# Editing a nanobody against a Flavobacteriaceae protein

The target is a type 1 periplasmic binding fold superfamily protein from Flavobacteriaceae, possibly a single domain of it.

Target sequence: MMNLSKFLTVFFAAALILTSCSSDDDAPPPVTPEEVVTTMVVTLTDGTDTVTLRFFDEDGADGPTEPTGTVSGALKASTTYTGSISILNETEDPAENVNEEIQEEADDHQFFYIPTNLGVSTTYTDKESDYENANGVQFTSENPVGLTFTMTTTADTGDGMLRFVLRHEPNKDAAGVSGGDITNAGGDPDIDWTFNVSVE

Starting nanobody, numbered sequentially along the chain: EVQLQESGGGLVQAGGSLRLSCAASGSSGIFYLMGWYRQAPGKQREVVAVIPYVGVASYVDSVKGRFTISRDNAKNTVYLQMNSLKPEDTAVYYCNVFIVGPKDTEEWGKGTLVTVSS

Every structure and binding outcome here comes from computation rather than experiment.

## Trial 1: V to L at position 54

Q: What happens when the binder's V54, in CDR2, becomes leucine?

A: The edit is computed to be strongly unfavorable. V54 packs against target L88, N97 and N99, and its backbone hydrogen-bonds to S86. With leucine, no reliable complex is predicted. Leucine is also hydrophobic, but it is longer and branches farther from the backbone, which suggests that shape matters here.

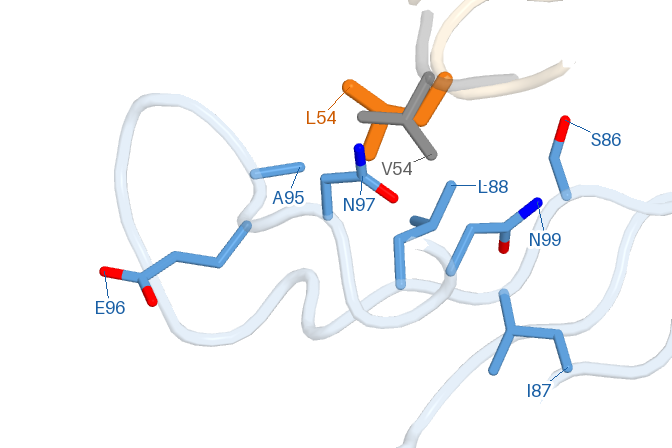
V to L at position 54 near target S86, L88, N97 and N99, with the old side chain gray, the new one orange and target residues blue. The close-ups each come from a single predicted structure, whose polar contacts are dashed; some don't hold up in repeat predictions, and the text doesn't count them.

## Trial 2: V to Y at position 54, V to G at position 56

Q: How does CDR2 fare with tyrosine and glycine replacing these valines?

A: The calculation heavily disfavors the pair. The binding mode becomes uncertain. Tyrosine may crowd the site beside target L88, while glycine removes the side chain that rests on target T148. Either could be responsible.

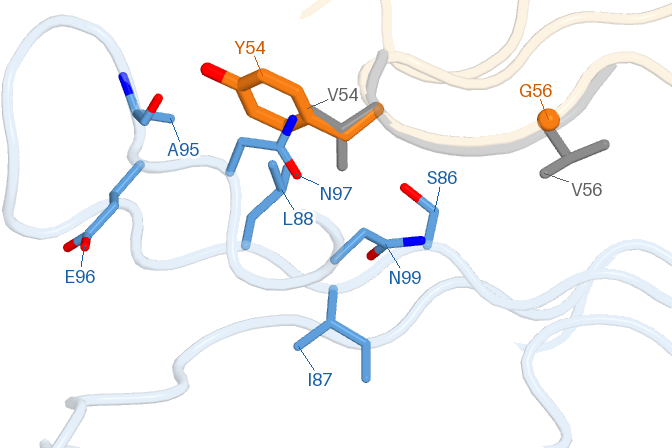
V to Y at position 54 and V to G at position 56, overlaid on the parent's pose near target S86, L88 and N99.

## Trial 3: V to Q at position 54

Q: What does a polar glutamine do at binder position 54?

A: The modelled interaction gets much weaker. Glutamine could in principle hydrogen-bond to target N97 or N99, but no dependable pose emerges. Like leucine and tyrosine, it is larger than valine, so the site probably suits a compact residue.

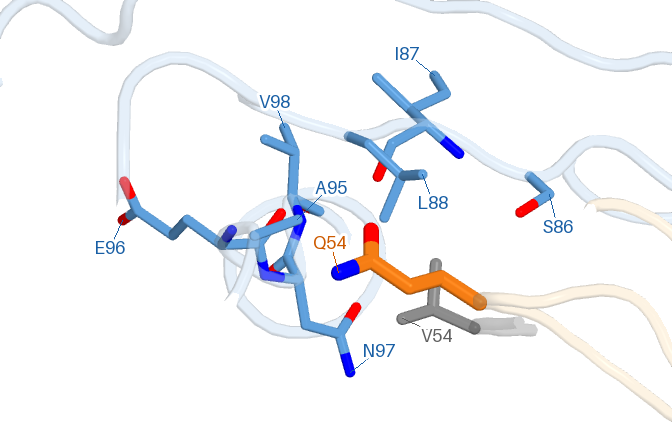
V to Q at position 54, overlaid on the parent's pose near target S86, L88 and N97.

## Trial 4: V to L at position 54, D to E at position 104

Q: What follows when leucine in CDR2 is paired with glutamate in CDR3?

A: Together they are computed to be highly unfavorable. Binder D104 hydrogen-bonds to target T70 in the parent, whereas the variant cannot be placed with confidence. Leucine alone has the same effect, so this says little about glutamate.

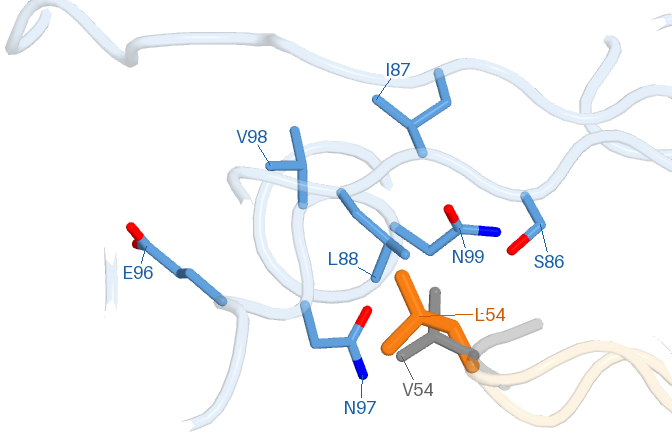
V to L at position 54, overlaid on the parent's pose near target S86, L88, N97 and N99.

## Trial 5: V to F at position 50

Q: How does an aromatic ring fare at this CDR2 position?

A: It is disfavored by the calculation. Binder V50 only grazes target T43, T45 and T50. Phenylalanine packs against them, but binder V47 loses its contact with T45. The ring may displace neighboring packing, so filling space need not help. The starting design remains the parent sequence.

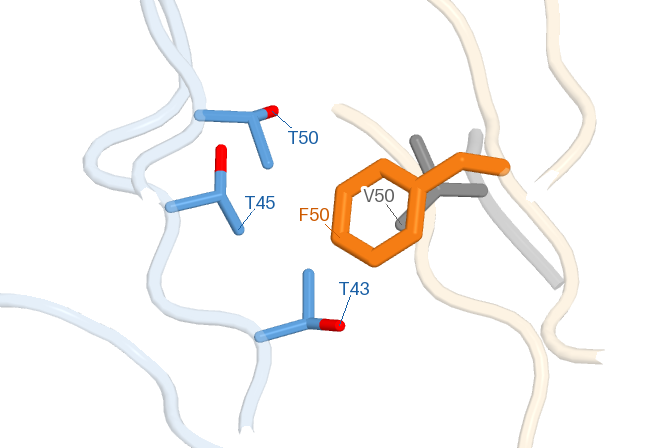
V to F at position 50 beside target T43, T45 and T50.

## Trial 6: G to L at position 55, V to A at position 56

Q: What if one CDR2 residue grows while its neighbor shrinks?

A: The modelled interaction weakens sharply. In the parent, binder G55 brushes target N99 and binder V56 packs on target T148. The variant has no trustworthy pose. The loop may need glycine's backbone freedom, valine's packing, or both.

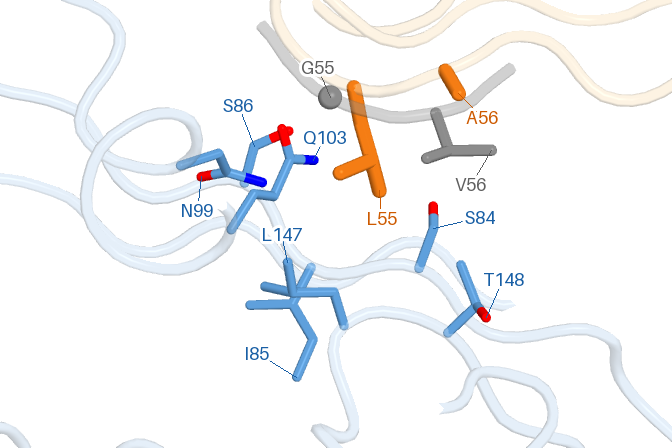
G to L at position 55 and V to A at position 56 near target S86, N99 and T148.

## Trial 7: F to W at position 98

Q: What comes of enlarging this aromatic residue in CDR3?

A: The edit is computed to be favorable. Binder F98 packs on target T52, and tryptophan keeps that contact while also reaching R54. Its broader ring plausibly offers a good surface for the long arginine side chain. This variant becomes the parent sequence.

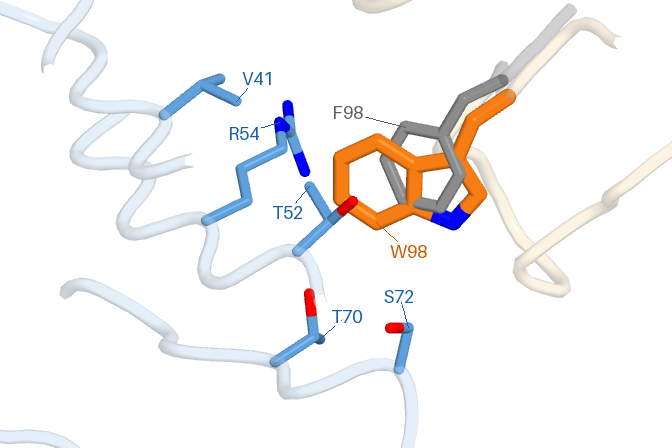
F to W at position 98 beside target T52 and R54.

## Trial 8: L to K at position 33

Q: How does the binder respond to a positive charge at this CDR1 position?

A: The calculation strongly disfavors it. Binder L33 packs on target T43, and with lysine the predicted docking is unreliable. A likely reason is that this threonine-rich strand surface offers little to compensate for burying a charge.

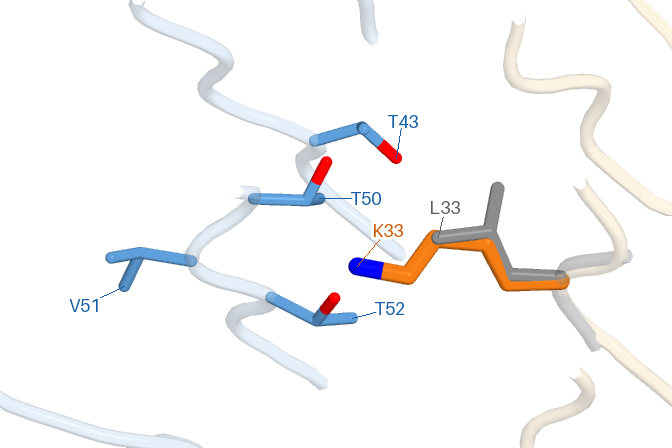
L to K at position 33, overlaid on the parent's pose near target T43, T50 and T52.

## Trial 9: Y to W at position 32, D to Y at position 104

Q: What is the effect of larger side chains in both CDR1 and CDR3?

A: The modelled interaction becomes far weaker. In the parent, binder Y32 packs against target T39, V41, R54, L88 and E90 and hydrogen-bonds to R54 and E90, while binder D104 rests on target T70. No convincing complex is predicted for the variant. Either new ring might fit poorly.

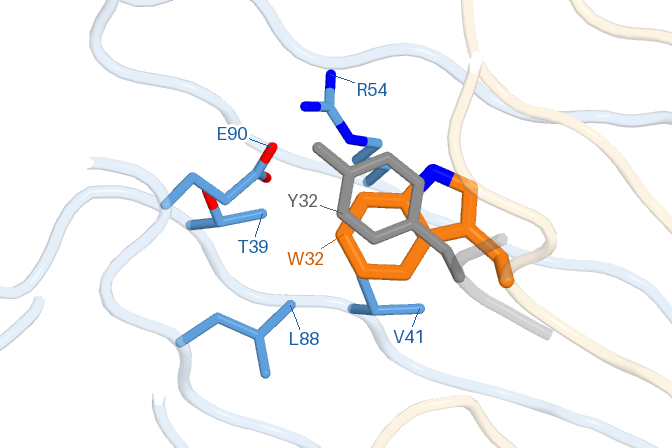
Y to W at position 32 among target T39, V41, R54, L88 and E90.

## Trial 10: Y to A at position 32, V to G at position 54

Q: What happens when side chains are trimmed in both CDR1 and CDR2?

A: The combination is computed to be very unfavorable. The binder shifts on the target. Its A32 now makes a backbone hydrogen bond to target S86, as V54 does in the parent, and G54 only skims target N97, N99 and Q103.

Binder I30 trades target E90 for L88 and A95, and binder Y53 reaches N97. Framework Y37 and V47 lose their hydrogen bonds to target T50 and T48, respectively. The trimmed side chains may help hold the pose, though their roles cannot be separated.

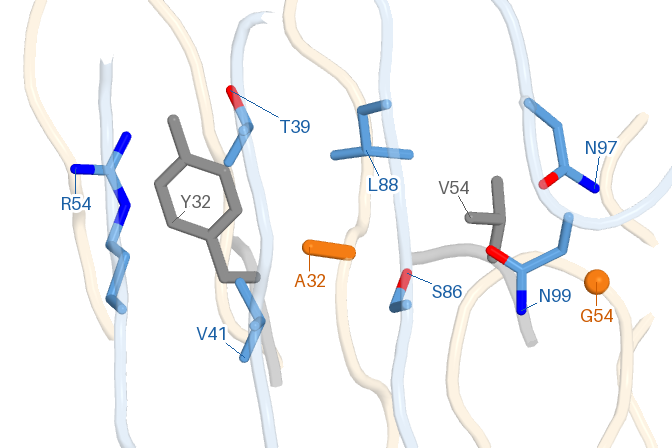
Y to A at position 32 and V to G at position 54 near target V41, R54, S86, L88 and N97.

## Trial 11: P to S at position 52

Q: How does serine compare with proline in CDR2?

A: Serine is heavily disfavored by the calculation. Binder P52 packs on target S86, and without it the pose is uncertain. Proline restricts the backbone, so it may hold the loop in the shape that presents Y53 and V54 to the target.

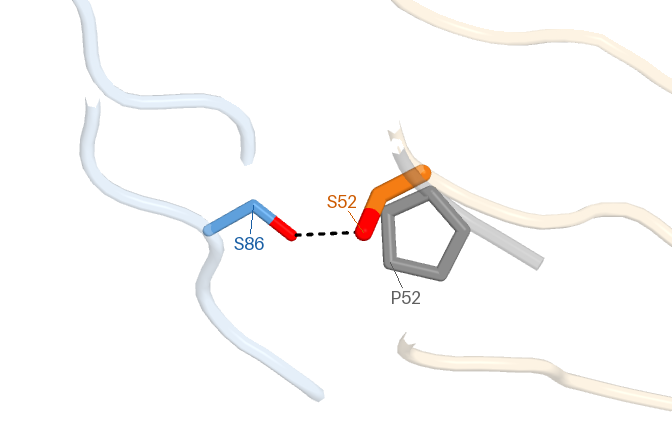
P to S at position 52 beside target S86.

## Trial 12: S to Q at position 58, D to E at position 104

Q: What results from lengthening polar side chains in CDR2 and CDR3?

A: The modelled interaction gets much stronger. Binder S58 scarcely reaches target T45 and S84. Glutamine packs on T45, G83 and S84, and hydrogen-bonds to T82, S84 and the backbone of T43. Binder V60 also gains contact with target G47.

Meanwhile, E104 gives up aspartate's packing on target T70 and only brushes V71 and S72. The contacts suggest that glutamine's long reach and amide suit these hydroxyl-rich strands, but neither edit is tested alone. Both join W98 in the parent sequence.

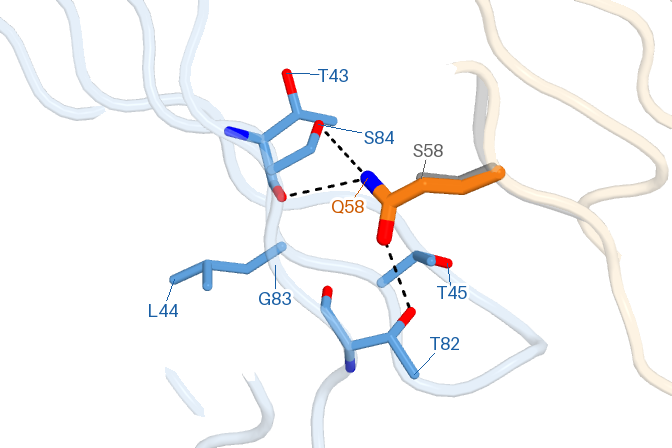
S to Q at position 58 beside target T43, T45, T82, G83 and S84.

## Trial 13: Y to G at position 32, P to H at position 52

Q: How does the binder fare with glycine in CDR1 and histidine in CDR2?

A: The calculation disfavors this pair by a wide margin. It yields no reliable pose. Glycine removes the ring lying against target V41, R54 and L88, and histidine replaces the proline on target S86. Given the serine result, losing proline might be enough.

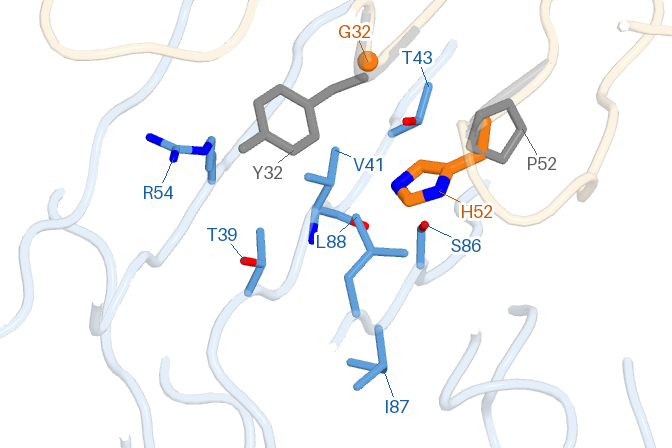
Y to G at position 32 and P to H at position 52, overlaid on the parent's pose near target V41, R54, S86 and L88.

## Trial 14: Y to L at position 53

Q: What does exchanging this CDR2 ring for an aliphatic side chain do?

A: It is computed to be strongly unfavorable. Binder Y53 packs on target L88, and the leucine variant cannot be docked with confidence. Hydrophobicity alone seems insufficient, and tyrosine's flat ring may be what fits.

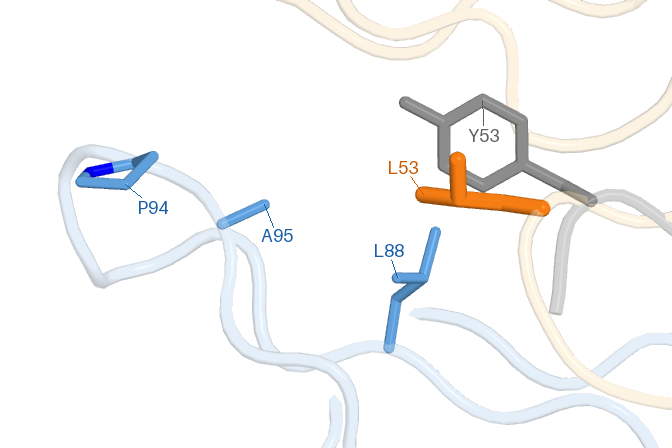
Y to L at position 53 near target L88, P94 and A95.

## Trial 15: I to R at position 30

Q: How does arginine fare at this CDR1 position?

A: The modelled interaction is much weaker. Binder I30 packs on target E90, and arginine keeps that contact while adding a salt bridge. Binder Q58 gains a hydrogen bond to the backbone of target T82 and loses packing on G83. These contacts do not explain the drop, although exposed salt bridges often contribute little.

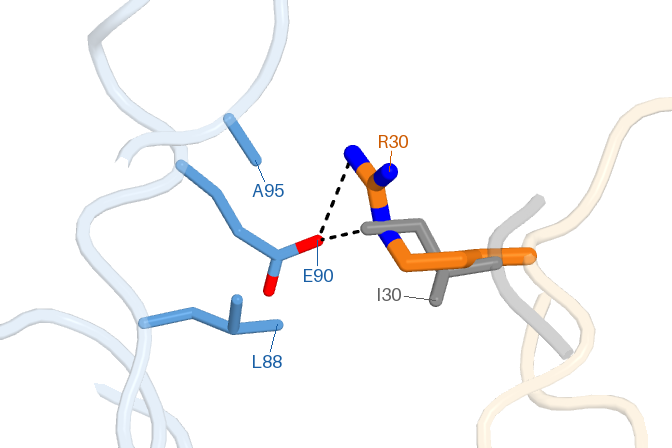
I to R at position 30 near target L88, E90 and A95.

## Trial 16: Y to K at position 32, Y to R at position 53

Q: What if both binder tyrosines become positively charged residues?

A: The pair is computed to be highly unfavorable. Both rings pack on target L88 in the parent, and the variant's placement is unreliable. Charges may suit that hydrophobic spot poorly, and lysine could be repelled by target R54, but neither edit is isolated.

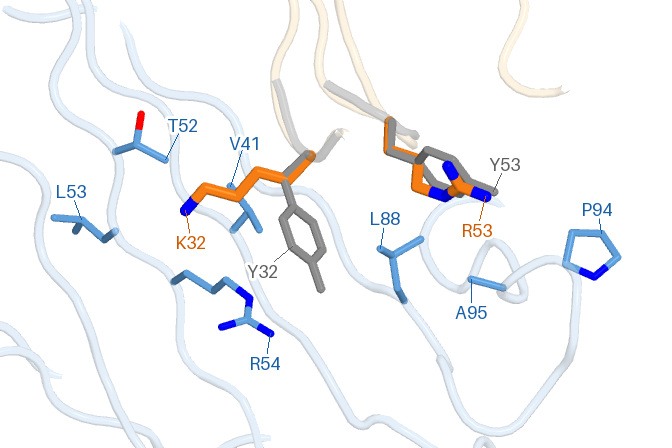
Y to K at position 32 and Y to R at position 53, overlaid on the parent's pose near target V41, R54 and L88.

## Trial 17: Y to H at position 32

Q: What does a smaller, polar ring do at this CDR1 position?

A: It is favored by the calculation. Histidine keeps tyrosine's hydrogen bond and packing with target E90, but lets go of T39, V41, R54 and L88. Binder I30 gains target L88, and binder V47 moves from target G47 to D49 and T50. Binder L33 loses its packing on target T43, and Y37 its hydrogen bond to T50.

The smaller ring may let the interface settle differently, though the contacts alone do not explain the gain. This variant becomes the parent sequence.

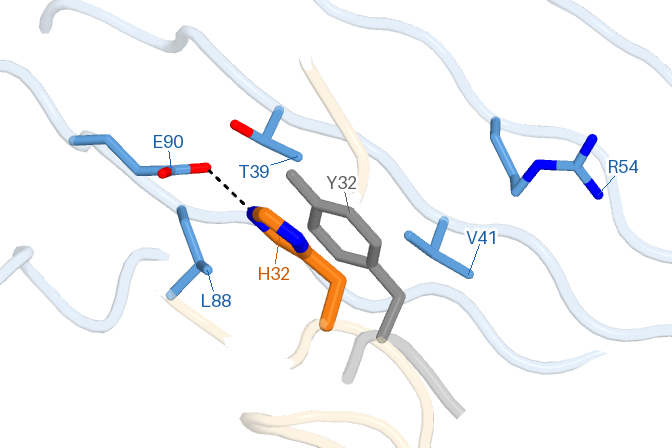
Y to H at position 32 among target T39, V41, R54, L88 and E90.

## The final design

The best design comes from trial 17 and carries H32, Q58, W98 and E104. It has a confidently modelled interface and is predicted to bind far more strongly than the start.

Final sequence: EVQLQESGGGLVQAGGSLRLSCAASGSSGIFHLMGWYRQAPGKQREVVAVIPYVGVAQYVDSVKGRFTISRDNAKNTVYLQMNSLKPEDTAVYYCNVWIVGPKETEEWGKGTLVTVSS

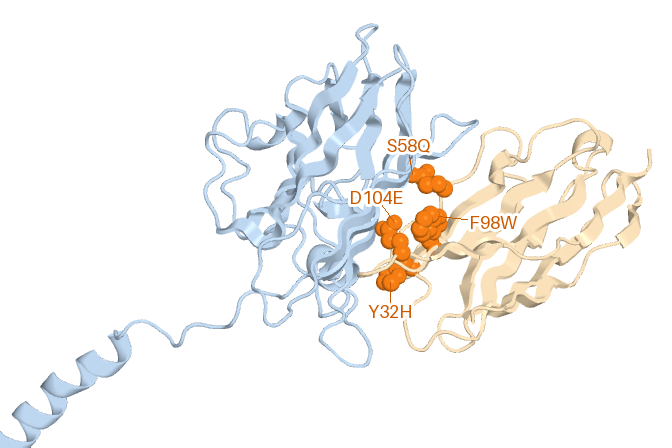
The final complex, with the target pale blue, the binder pale orange and side chains that differ from the start as orange spheres.

## What this target wants from a binder

The predictions favor keeping the CDR2 core: rigid P52 on target S86, aromatic Y53 on L88, and compact V54 against L88, N97 and N99, with its backbone bonded to S86. They also favor the long, polar Q58, introduced together with E104, which hydrogen-bonds to target T43, T82 and S84.

In CDR1, they favor hydrophobic I30 against target L88 and E90, and histidine at position 32 bonded to E90. In CDR3, they favor the broad W98 ring on target R54. That arginine also meets binder V100 and forms a salt bridge with E104, while V100 and P102 cover target F56. Framework V47, V60 and D61 contact the target from G47 to T50.

The calculations disfavor larger residues at binder positions 50 and 54, replacing P52 or Y53, and positive charges at positions 30 and 33. An added contact, even a salt bridge, does not guarantee stronger predicted binding.